# Reading the Interface Between a Minibinder and RsfS

The binder covered a surface of the ribosomal silencing factor RsfS, from Alphaproteobacteria, made of strands, loops and a helical stretch. Aromatic and aliphatic side chains lay there among charged ones.

Target sequence: MIVDNIRSIIITISSLISDVSAVERIILTSLDNDKAEHISLINLQGKTDFADAMIIADGRSSRHVASMADKIADQLKQEGIPILGVEGTETCDWVLIDVGDIVVHLFKPGIRDIYQLDKMWSRMVPDVEIMHV

Starting 68-residue minibinder: SEEVREEFREALAEFVRENREELEKMTFVQVFLKFYYFLVEYAMENGDPIEEVIDFLEEALEEARERL

Structure prediction before any mutation:
Amino acid sequence: MIVDNIRSIIITISSLISDVSAVERIILTSLDNDKAEHISLINLQGKTDFADAMIIADGRSSRHVASMADKIADQLKQEGIPILGVEGTETCDWVLIDVGDIVVHLFKPGIRDIYQLDKMWSRMVPDVEIMHV
Amino acid sequence: SEEVREEFREALAEFVRENREELEKMTFVQVFLKFYYFLVEYAMENGDPIEEVIDFLEEALEEARERL
């Protein structure tokens, strides 16, 4: 409702300001449509060899994580965008989707706090920019 | 600590031996994240803070970059 409108506006503004790629927009829009929680975008472009961006989000349950991963994969396939790898689908505690320039991390509730990916990337990449969508 | 880092190195080496075929099919970022996942689990079981895992992998990454 109102929260959904605000997040949609943030995604649109981020596209205009930060030059968000089409692939990033597809993934972020899919997560927003699925009511993902705590969406973070980490801009790595020009700062590391790992990827250009990391997208991190929480689901409400392992089933929600699985559903979000499936829908992202379906959207990328419809757009002809290859997926280089998917890891963690057996438990859906932490699902990794490697899209080449973009790596997506999906977490079951509470699991994101255990692995602290934001902290890890802040240490590994100087001057990393993190946007909370 | 150096003792914790040696334990991480030994545990990671065993993990690599046990999962060689799977790891050989992965991209660098996938392998790096698999190592992070494994070491965080290992550190939790041994009561080590996550900062030790991050320190260990940061040093390993810096050493690899210096050779290239």
């Amino acid at each position: 409702m109102i929260v959904d409108n605000i997040r949609s506006i943030i995604i649109t503004i981020s596209s205009l300001i930060s030059d968000v790629s089409a692939v990033e927009r597809i993934i972020l829009t899919s997560l927003d449509n699925d009511k993902a929680e705590h969406i973070s975008l980490i801009n790595l472009q020009g700062k590391t060899d790992f990827a250009d961006a990391m997208i991190i989000a929480d689901g409400r349950s392992s089933r929600h994580v699985a559903s979000m991963a499936d829908k992202i994969a379906d959207q990328l396939k419809q757009e002809g965008i290859p997926i280089l790898g998917v890891e963690g689908t057996e438990t859906c505690d932490w699902v990794l989707i490697d899209v080449g320039d973009i790596v997506v991390h999906l977490f079951k509730p509470g699991i994101r706090d255990i692995y602290q990916l934001d902290k890890m990337w802040s240490r590994m990449v100087p001057d990393v920019e993190i946007m909370h969508v | 600590s150096e003792e914790v880092r040696e334990e991480f190195r030994e545990a990671l080496a065993e993990f690599v031996r046990e999962n060689r075929e799977e790891l050989e099919k992965m991209t660098f970022v996938q392998v790096f994240l698999k190592f992070y996942y494994f070491l965080v689990e290992y550190a939790m079981e041994n009561g080590d803070p996550i900062e030790e895992v991050i320190d260990f992998l940061e040093e390993a990454l810096e050493e690899a970059r210096e050779r290239l």

Every structure and outcome here was computed, and none was tested by experiment.

The binder's second helix lay across the target's Phe50, Leu96 and Tyr115, and its third ran past Lys119, Arg123 and Met124. Each step altered the template, meaning the best design so far. Replaced residues always belong to the binder, and the partners they touch belong to the target.

## Step 1: methionine in place of Leu57, glutamine in place of Glu58

Leu57 grazed the target's Met124, while Glu58 rested on it and formed a salt bridge with Arg123. The variant's predicted interaction kept the strength of the template, which was retained. Met57 remained peripheral, and Gln58 hydrogen-bonded to Arg123, backbone included, perhaps compensating for the lost charge pair.

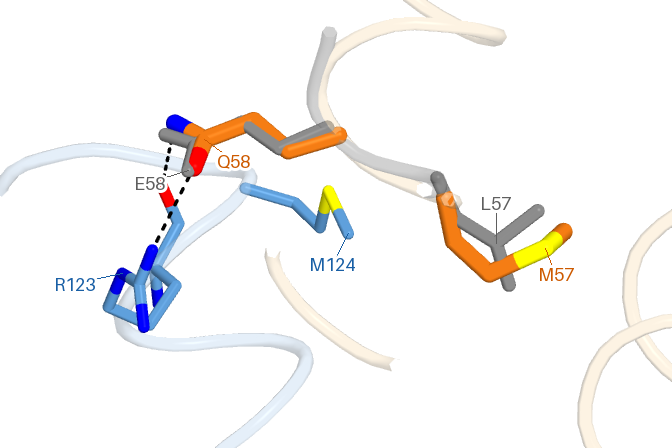
Gln58 and Met57 beside Arg123 and Met124, with old side chains gray, new ones orange and target residues blue. Each close-up shows one of several predicted models, with close polar atoms joined by dashes; the text counts only contacts that most of the models share.

## Step 2: lysine in place of Met26, proline in place of Phe28, phenylalanine in place of Leu61

Met26 hardly reached the target's Glu87; Phe28 and Leu61 lay against Phe50. With these replacements applied, predicted binding was enhanced, and the variant became the template. Lys26 formed a salt bridge with Glu87, Pro28 still met Phe50, and Phe61 spanned Phe50 and Met124. Both the charge pair and the broader nonpolar cover could have helped.

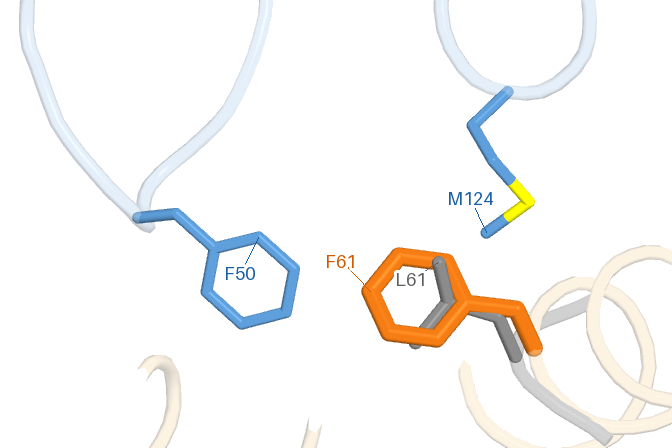
Phenylalanine in place of Leu61, with the target's Phe50 and Met124.

## Step 3: valine in place of Phe32, asparagine in place of Leu33, tryptophan in place of Glu58

Phe32 touched the target's Phe50, Met120, Trp121 and Met124; Leu33 touched Trp94, Leu96 and His105; Glu58 paired with Arg123. Modelled binding came out about equal, so the template stayed. Val32 kept only Phe50 and Asn33 only Leu96. Trp58 covered Arg123 and Met124, possibly offsetting those losses.

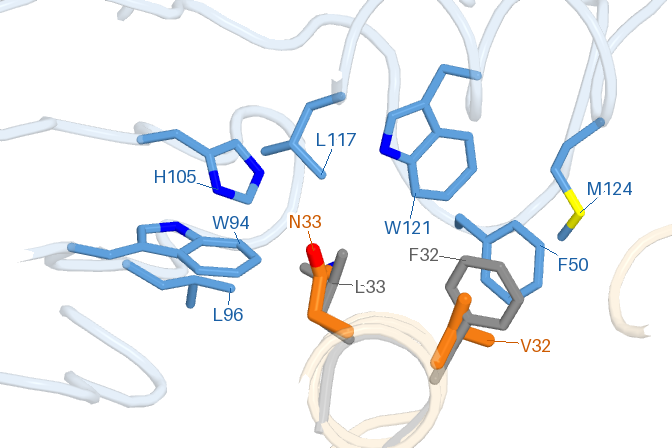
Asn33 and Val32 near the target's Phe50, Leu96 and Trp121.

## Step 4: tyrosine in place of both Ile54 and Glu58

Ile54 nestled against the target's Lys119, Met120 and Arg123, beside Glu58's salt bridge. Predicted binding went down, and the pair was dropped. Tyr54 added a hydrogen bond to Gln116, but Tyr58 lost Arg123, and the binder's Ile50 left Tyr115. Two neighbouring rings may have fitted poorly.

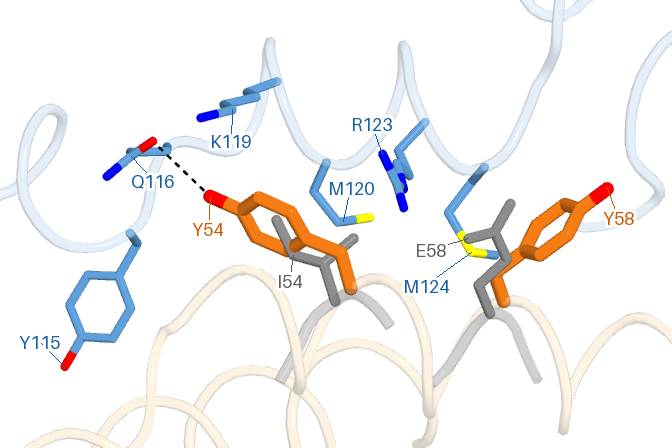
Tyr54 and Tyr58 near the target's Gln116, Arg123 and Met124.

## Step 5: leucine in place of Phe32, methionine in place of Val40, threonine in place of Ile54, alanine in place of Glu58

Phe32 sat in the nonpolar patch around the target's Met120, Val40 on Tyr115, and Ile54 and Glu58 against Arg123. Once these replacements were in, expected affinity was lower, and none was kept. Met40 stayed on Tyr115, but Leu32 lost Met120, Thr54 lost Lys119 and Ala58 lost Arg123. The smaller side chains probably thinned the interface.

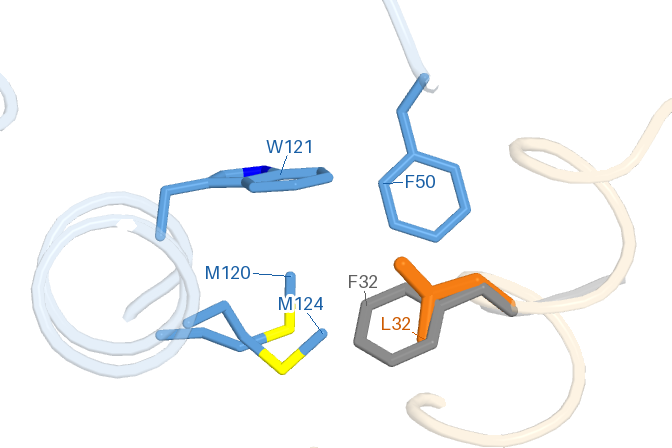
Leucine in place of Phe32, with the target's Phe50, Met120, Trp121 and Met124.

## Step 6: serine in place of Tyr37, valine in place of Ile54

Tyr37 lay on the target's Trp94 and Tyr115, and Ile54 on Lys119, Met120 and Arg123. Computed affinity was maintained, and the template stood. Ser37 retained only Trp94 and Val54 only Arg123, suggesting that the lost contacts, including those of the ring, were dispensable here.

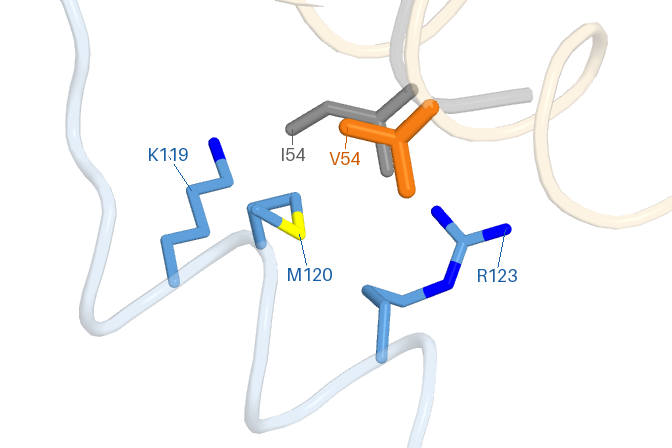
Valine in place of Ile54, with the target's Lys119, Met120 and Arg123.

## Step 7: tryptophan in place of Lys26, asparagine in place of Thr27

In the binder's loop, Lys26 paired with the target's Glu87 and Thr27 hydrogen-bonded to Asp98. The modelled interaction lost much of its strength, and the variant was discarded. It had no reliable placement, so disruption of these polar anchors is only a plausible cause.

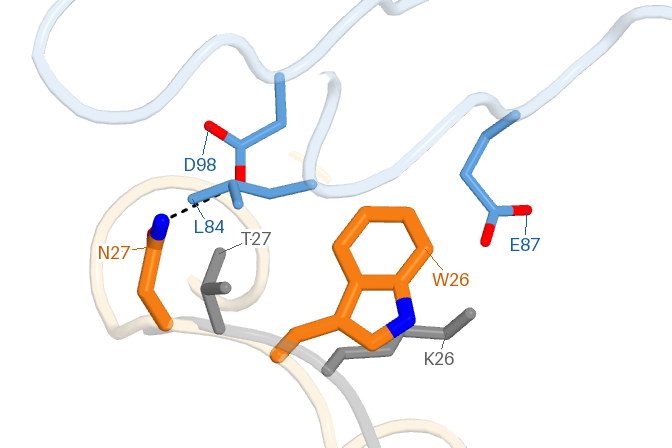
Asn27 and Trp26 with the target's Leu84, Glu87 and Asp98.

## Step 8: serine in place of Met44, tyrosine in place of Leu57, arginine in place of Glu58

Met44 covered the target's Ile114, Leu57 skimmed Met124, and Glu58 paired with Arg123. With these replacements, binding was presumably reduced, leaving the template unchanged. Tyr57 reached Met124, but Ser44 made no steady contact and Arg58 lay against Arg123. Lost packing and like-charge repulsion may both have contributed.

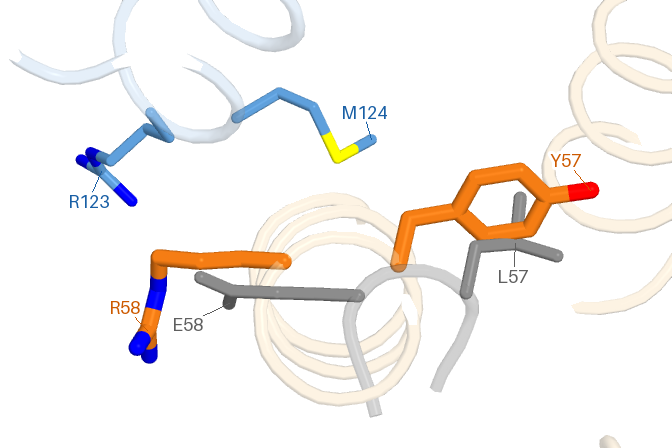
Arg58 and Tyr57 beside the target's Arg123 and Met124.

## Step 9: glutamate in place of Lys26, leucine in place of Glu41, threonine in place of Ile50, proline in place of Phe61

Lys26 paired with the target's Glu87, Glu41 hydrogen-bonded to Tyr115, Ile50 touched Tyr115 and Gln116, and Phe61 covered Phe50 and Met124. Predicted binding came out far weaker, and the set was dropped. No dependable pose emerged. Glu26 might have repelled Glu87, and Pro61 might have distorted the third helix.

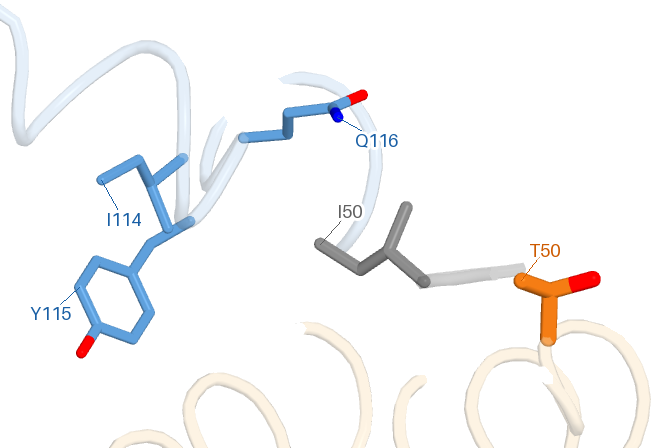
Threonine in place of Ile50, overlaid on the template's pose near the target's Ile114, Tyr115 and Gln116.

## Step 10: glycine in place of Lys26, tryptophan in place of Leu33, methionine in place of Tyr36

Lys26 met the target's Glu87, and Leu33 sat on the strands around Leu96. Tyr36 touched Tyr115, Leu117 and Met120 and hydrogen-bonded to Tyr115's backbone. Computed binding fell steeply, and the template stayed. The pose was uncertain, but glycine could not keep the salt bridge, nor methionine the hydroxyl's bond, and tryptophan may have been too bulky.

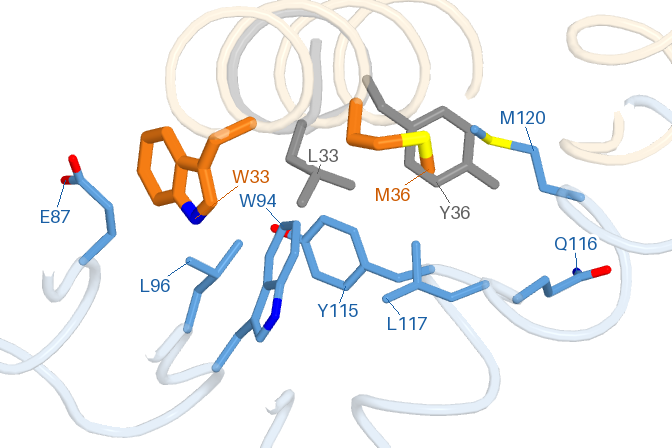
Met36 and Trp33 near the target's Leu96, Tyr115 and Met120.

## Step 11: aspartate in place of both Thr27 and Tyr37

Thr27 hydrogen-bonded to the target's Asp98, and Tyr37 rested on Trp94 and Tyr115. Once both aspartates were in, expected affinity was much lower, and neither was kept. No trustworthy complex resulted. Since serine had been tolerated at 37, repulsion between Asp27 and Asp98 was the likelier explanation.

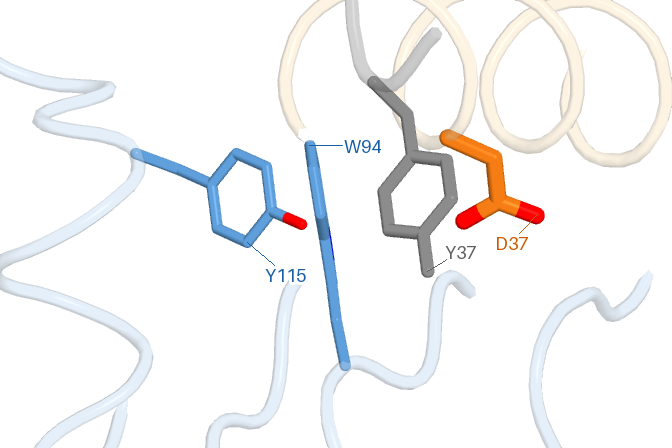
Aspartate in place of Tyr37, overlaid on the template's pose beside the target's Trp94 and Tyr115.

## Step 12: glutamate in place of Tyr37, glutamine in place of Glu58

Tyr37 touched the target's Trp94 and Tyr115; Glu58 touched Arg123 and Met124. Predicted affinity increased, giving a new template. Glu37 kept both aromatic partners, Gln58 bonded to Arg123's backbone, and the binder's Glu41 settled against Tyr115. Gln58 had brought no gain in step 1, which hinted at Glu37 or the combination, though the contacts offered little explanation.

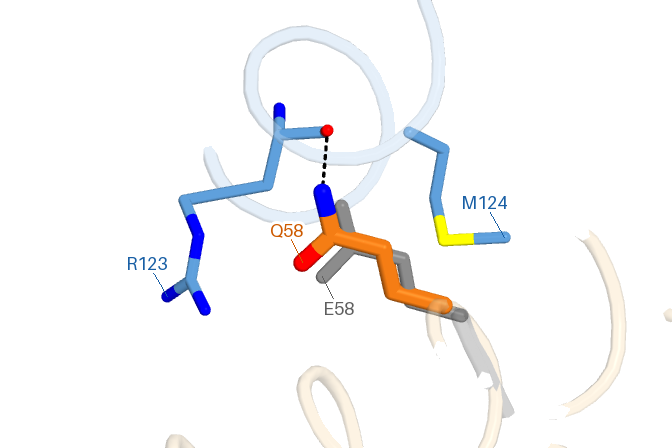
Glutamine in place of Glu58, with the target's Arg123 and Met124.

## Step 13: valine in place of Gln30, aspartate in place of Glu41, methionine in place of Leu57, methionine in place of Ala64

Gln30 hydrogen-bonded to the target's Asp98 and Glu41 to Tyr115; Leu57 grazed Met124, and Ala64 had no steady partner. The modelled interaction gained strength, and all four were carried forward. Val30 lay against Glu87 and Asp98, Asp41 and Met57 preserved the old contacts, and Met64 reached Phe50. Added nonpolar packing plausibly helped.

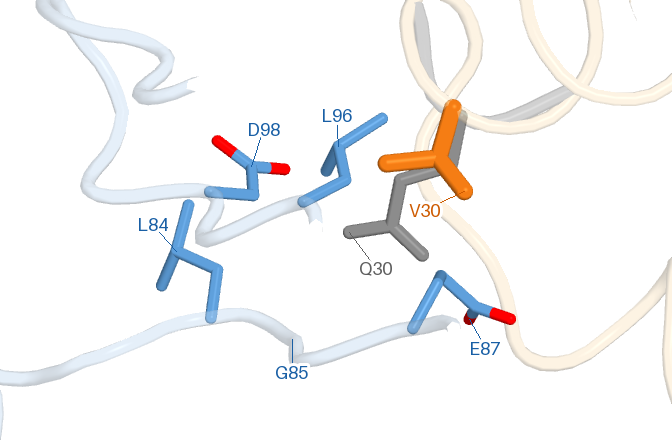
Valine in place of Gln30, near the target's Glu87, Leu96 and Asp98.

## Step 14: arginine in place of Lys26, glutamate in place of Leu33

Lys26 paired with the target's Glu87, and Leu33 lay on Leu96 and His105. With both replacements applied, predicted binding was greatly reduced, and the template stood. Arg26 preserved the salt bridge, while Glu33 left Leu96 and hydrogen-bonded to His105 and Trp121. Those bonds probably could not repay the cost of burying a charge.

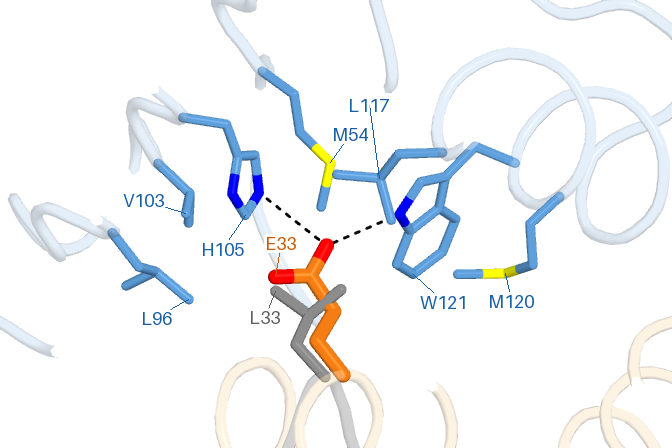
Glutamate in place of Leu33, among the target's Leu96, His105 and Trp121.

## Step 15: leucine in place of Ile54, glutamate in place of Arg65

Ile54 touched the target's Lys119, Met120 and Arg123, while Arg65 only brushed Lys47 and Met124. Computed binding came out stronger, and this variant became the template. Leu54 kept the same partners. Glu65 hydrogen-bonded to Thr48 and Asp49's backbone, and the binder's Leu68 reached Phe50. This new grip on the target's loop may explain the gain.

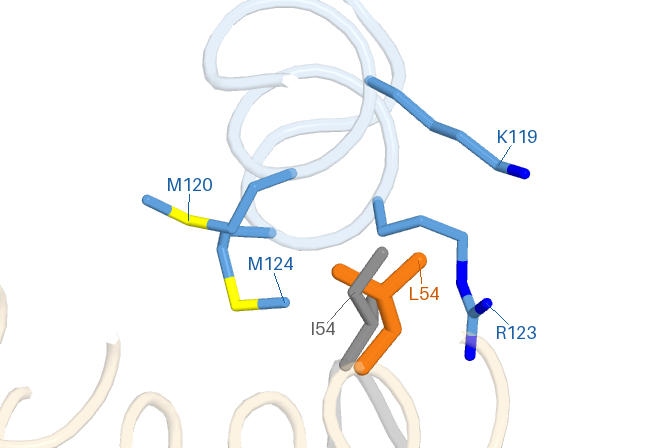
Leucine in place of Ile54, near the target's Lys119, Met120 and Arg123.

## Step 16: tyrosine in place of Leu33, glutamate in place of Asp55, leucine in place of Met57, asparagine in place of Phe61

Leu33 touched the target's Leu96 and His105, Asp55 paired with Arg123, Met57 skimmed Met124, and Phe61 covered Phe50, Trp121 and Met124. Predicted binding went down, and the set was dropped. Tyr33 gained partners, bonding to His105 and Trp121, and Leu57 met Met124. However, Glu55 lost the salt bridge, Asn61 kept only Met124, and the binder's Phe32 left Trp121 and Met124. These losses apparently outweighed the gains.

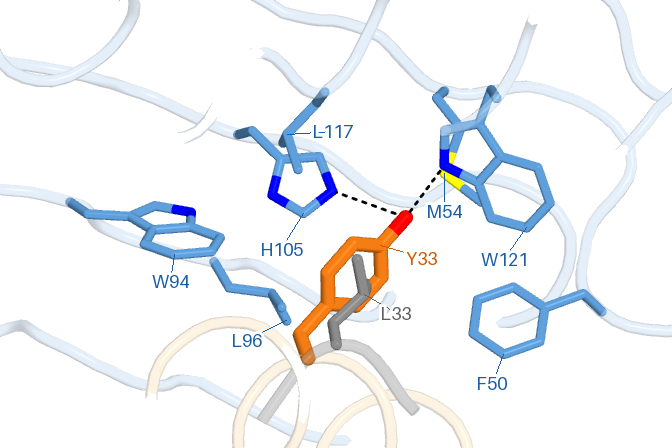
Tyrosine in place of Leu33, near the target's Trp94, Leu96, His105 and Trp121.

## The resulting design

The best design came from step 15 and combined the replacements of steps 2, 12, 13 and 15. Its predicted binding was far better than at the start, with a confidently modelled interface.

Final sequence: SEEVREEFREALAEFVRENREELEKKTPVVVFLKFYEFLVDYAMENGDPIEEVLDFMQEAFEEMEERL

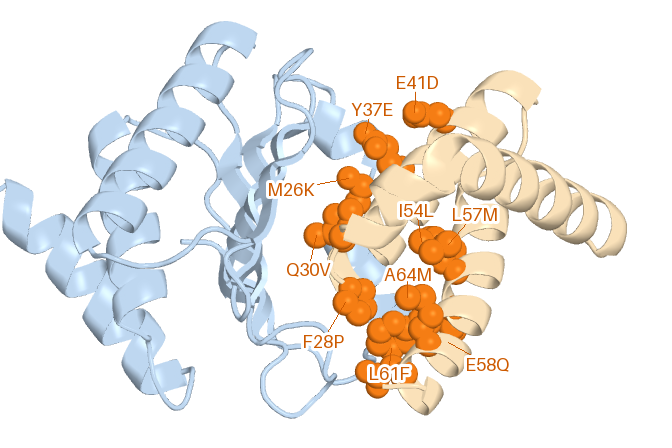
The final complex, with the target pale blue, the binder pale orange and side chains that differ from the start as orange spheres.

## What this target wants from a binder

The predictions favored nonpolar cover of the target's Phe50, Met120, Trp121 and Met124, supplied by the binder's Phe32, Tyr36, Leu54, Phe61 and Met64, with Leu33 on Leu96 and Met44 on Ile114. Around this core they favored polar partners: a positive residue at 26 for Glu87, Thr27 for Asp98, Asp41 for Tyr115, Asp55 and Gln58 for Arg123, and Glu65 for the Thr48 loop. Position 37 needed no ring.

Since replacements always came in groups, individual preferences remained inferences. The predictions argued against a buried charge at 33, acids at 26 or 27, arginine facing Arg123, proline or asparagine at 61, and shrinking 32, 54 and 58 together.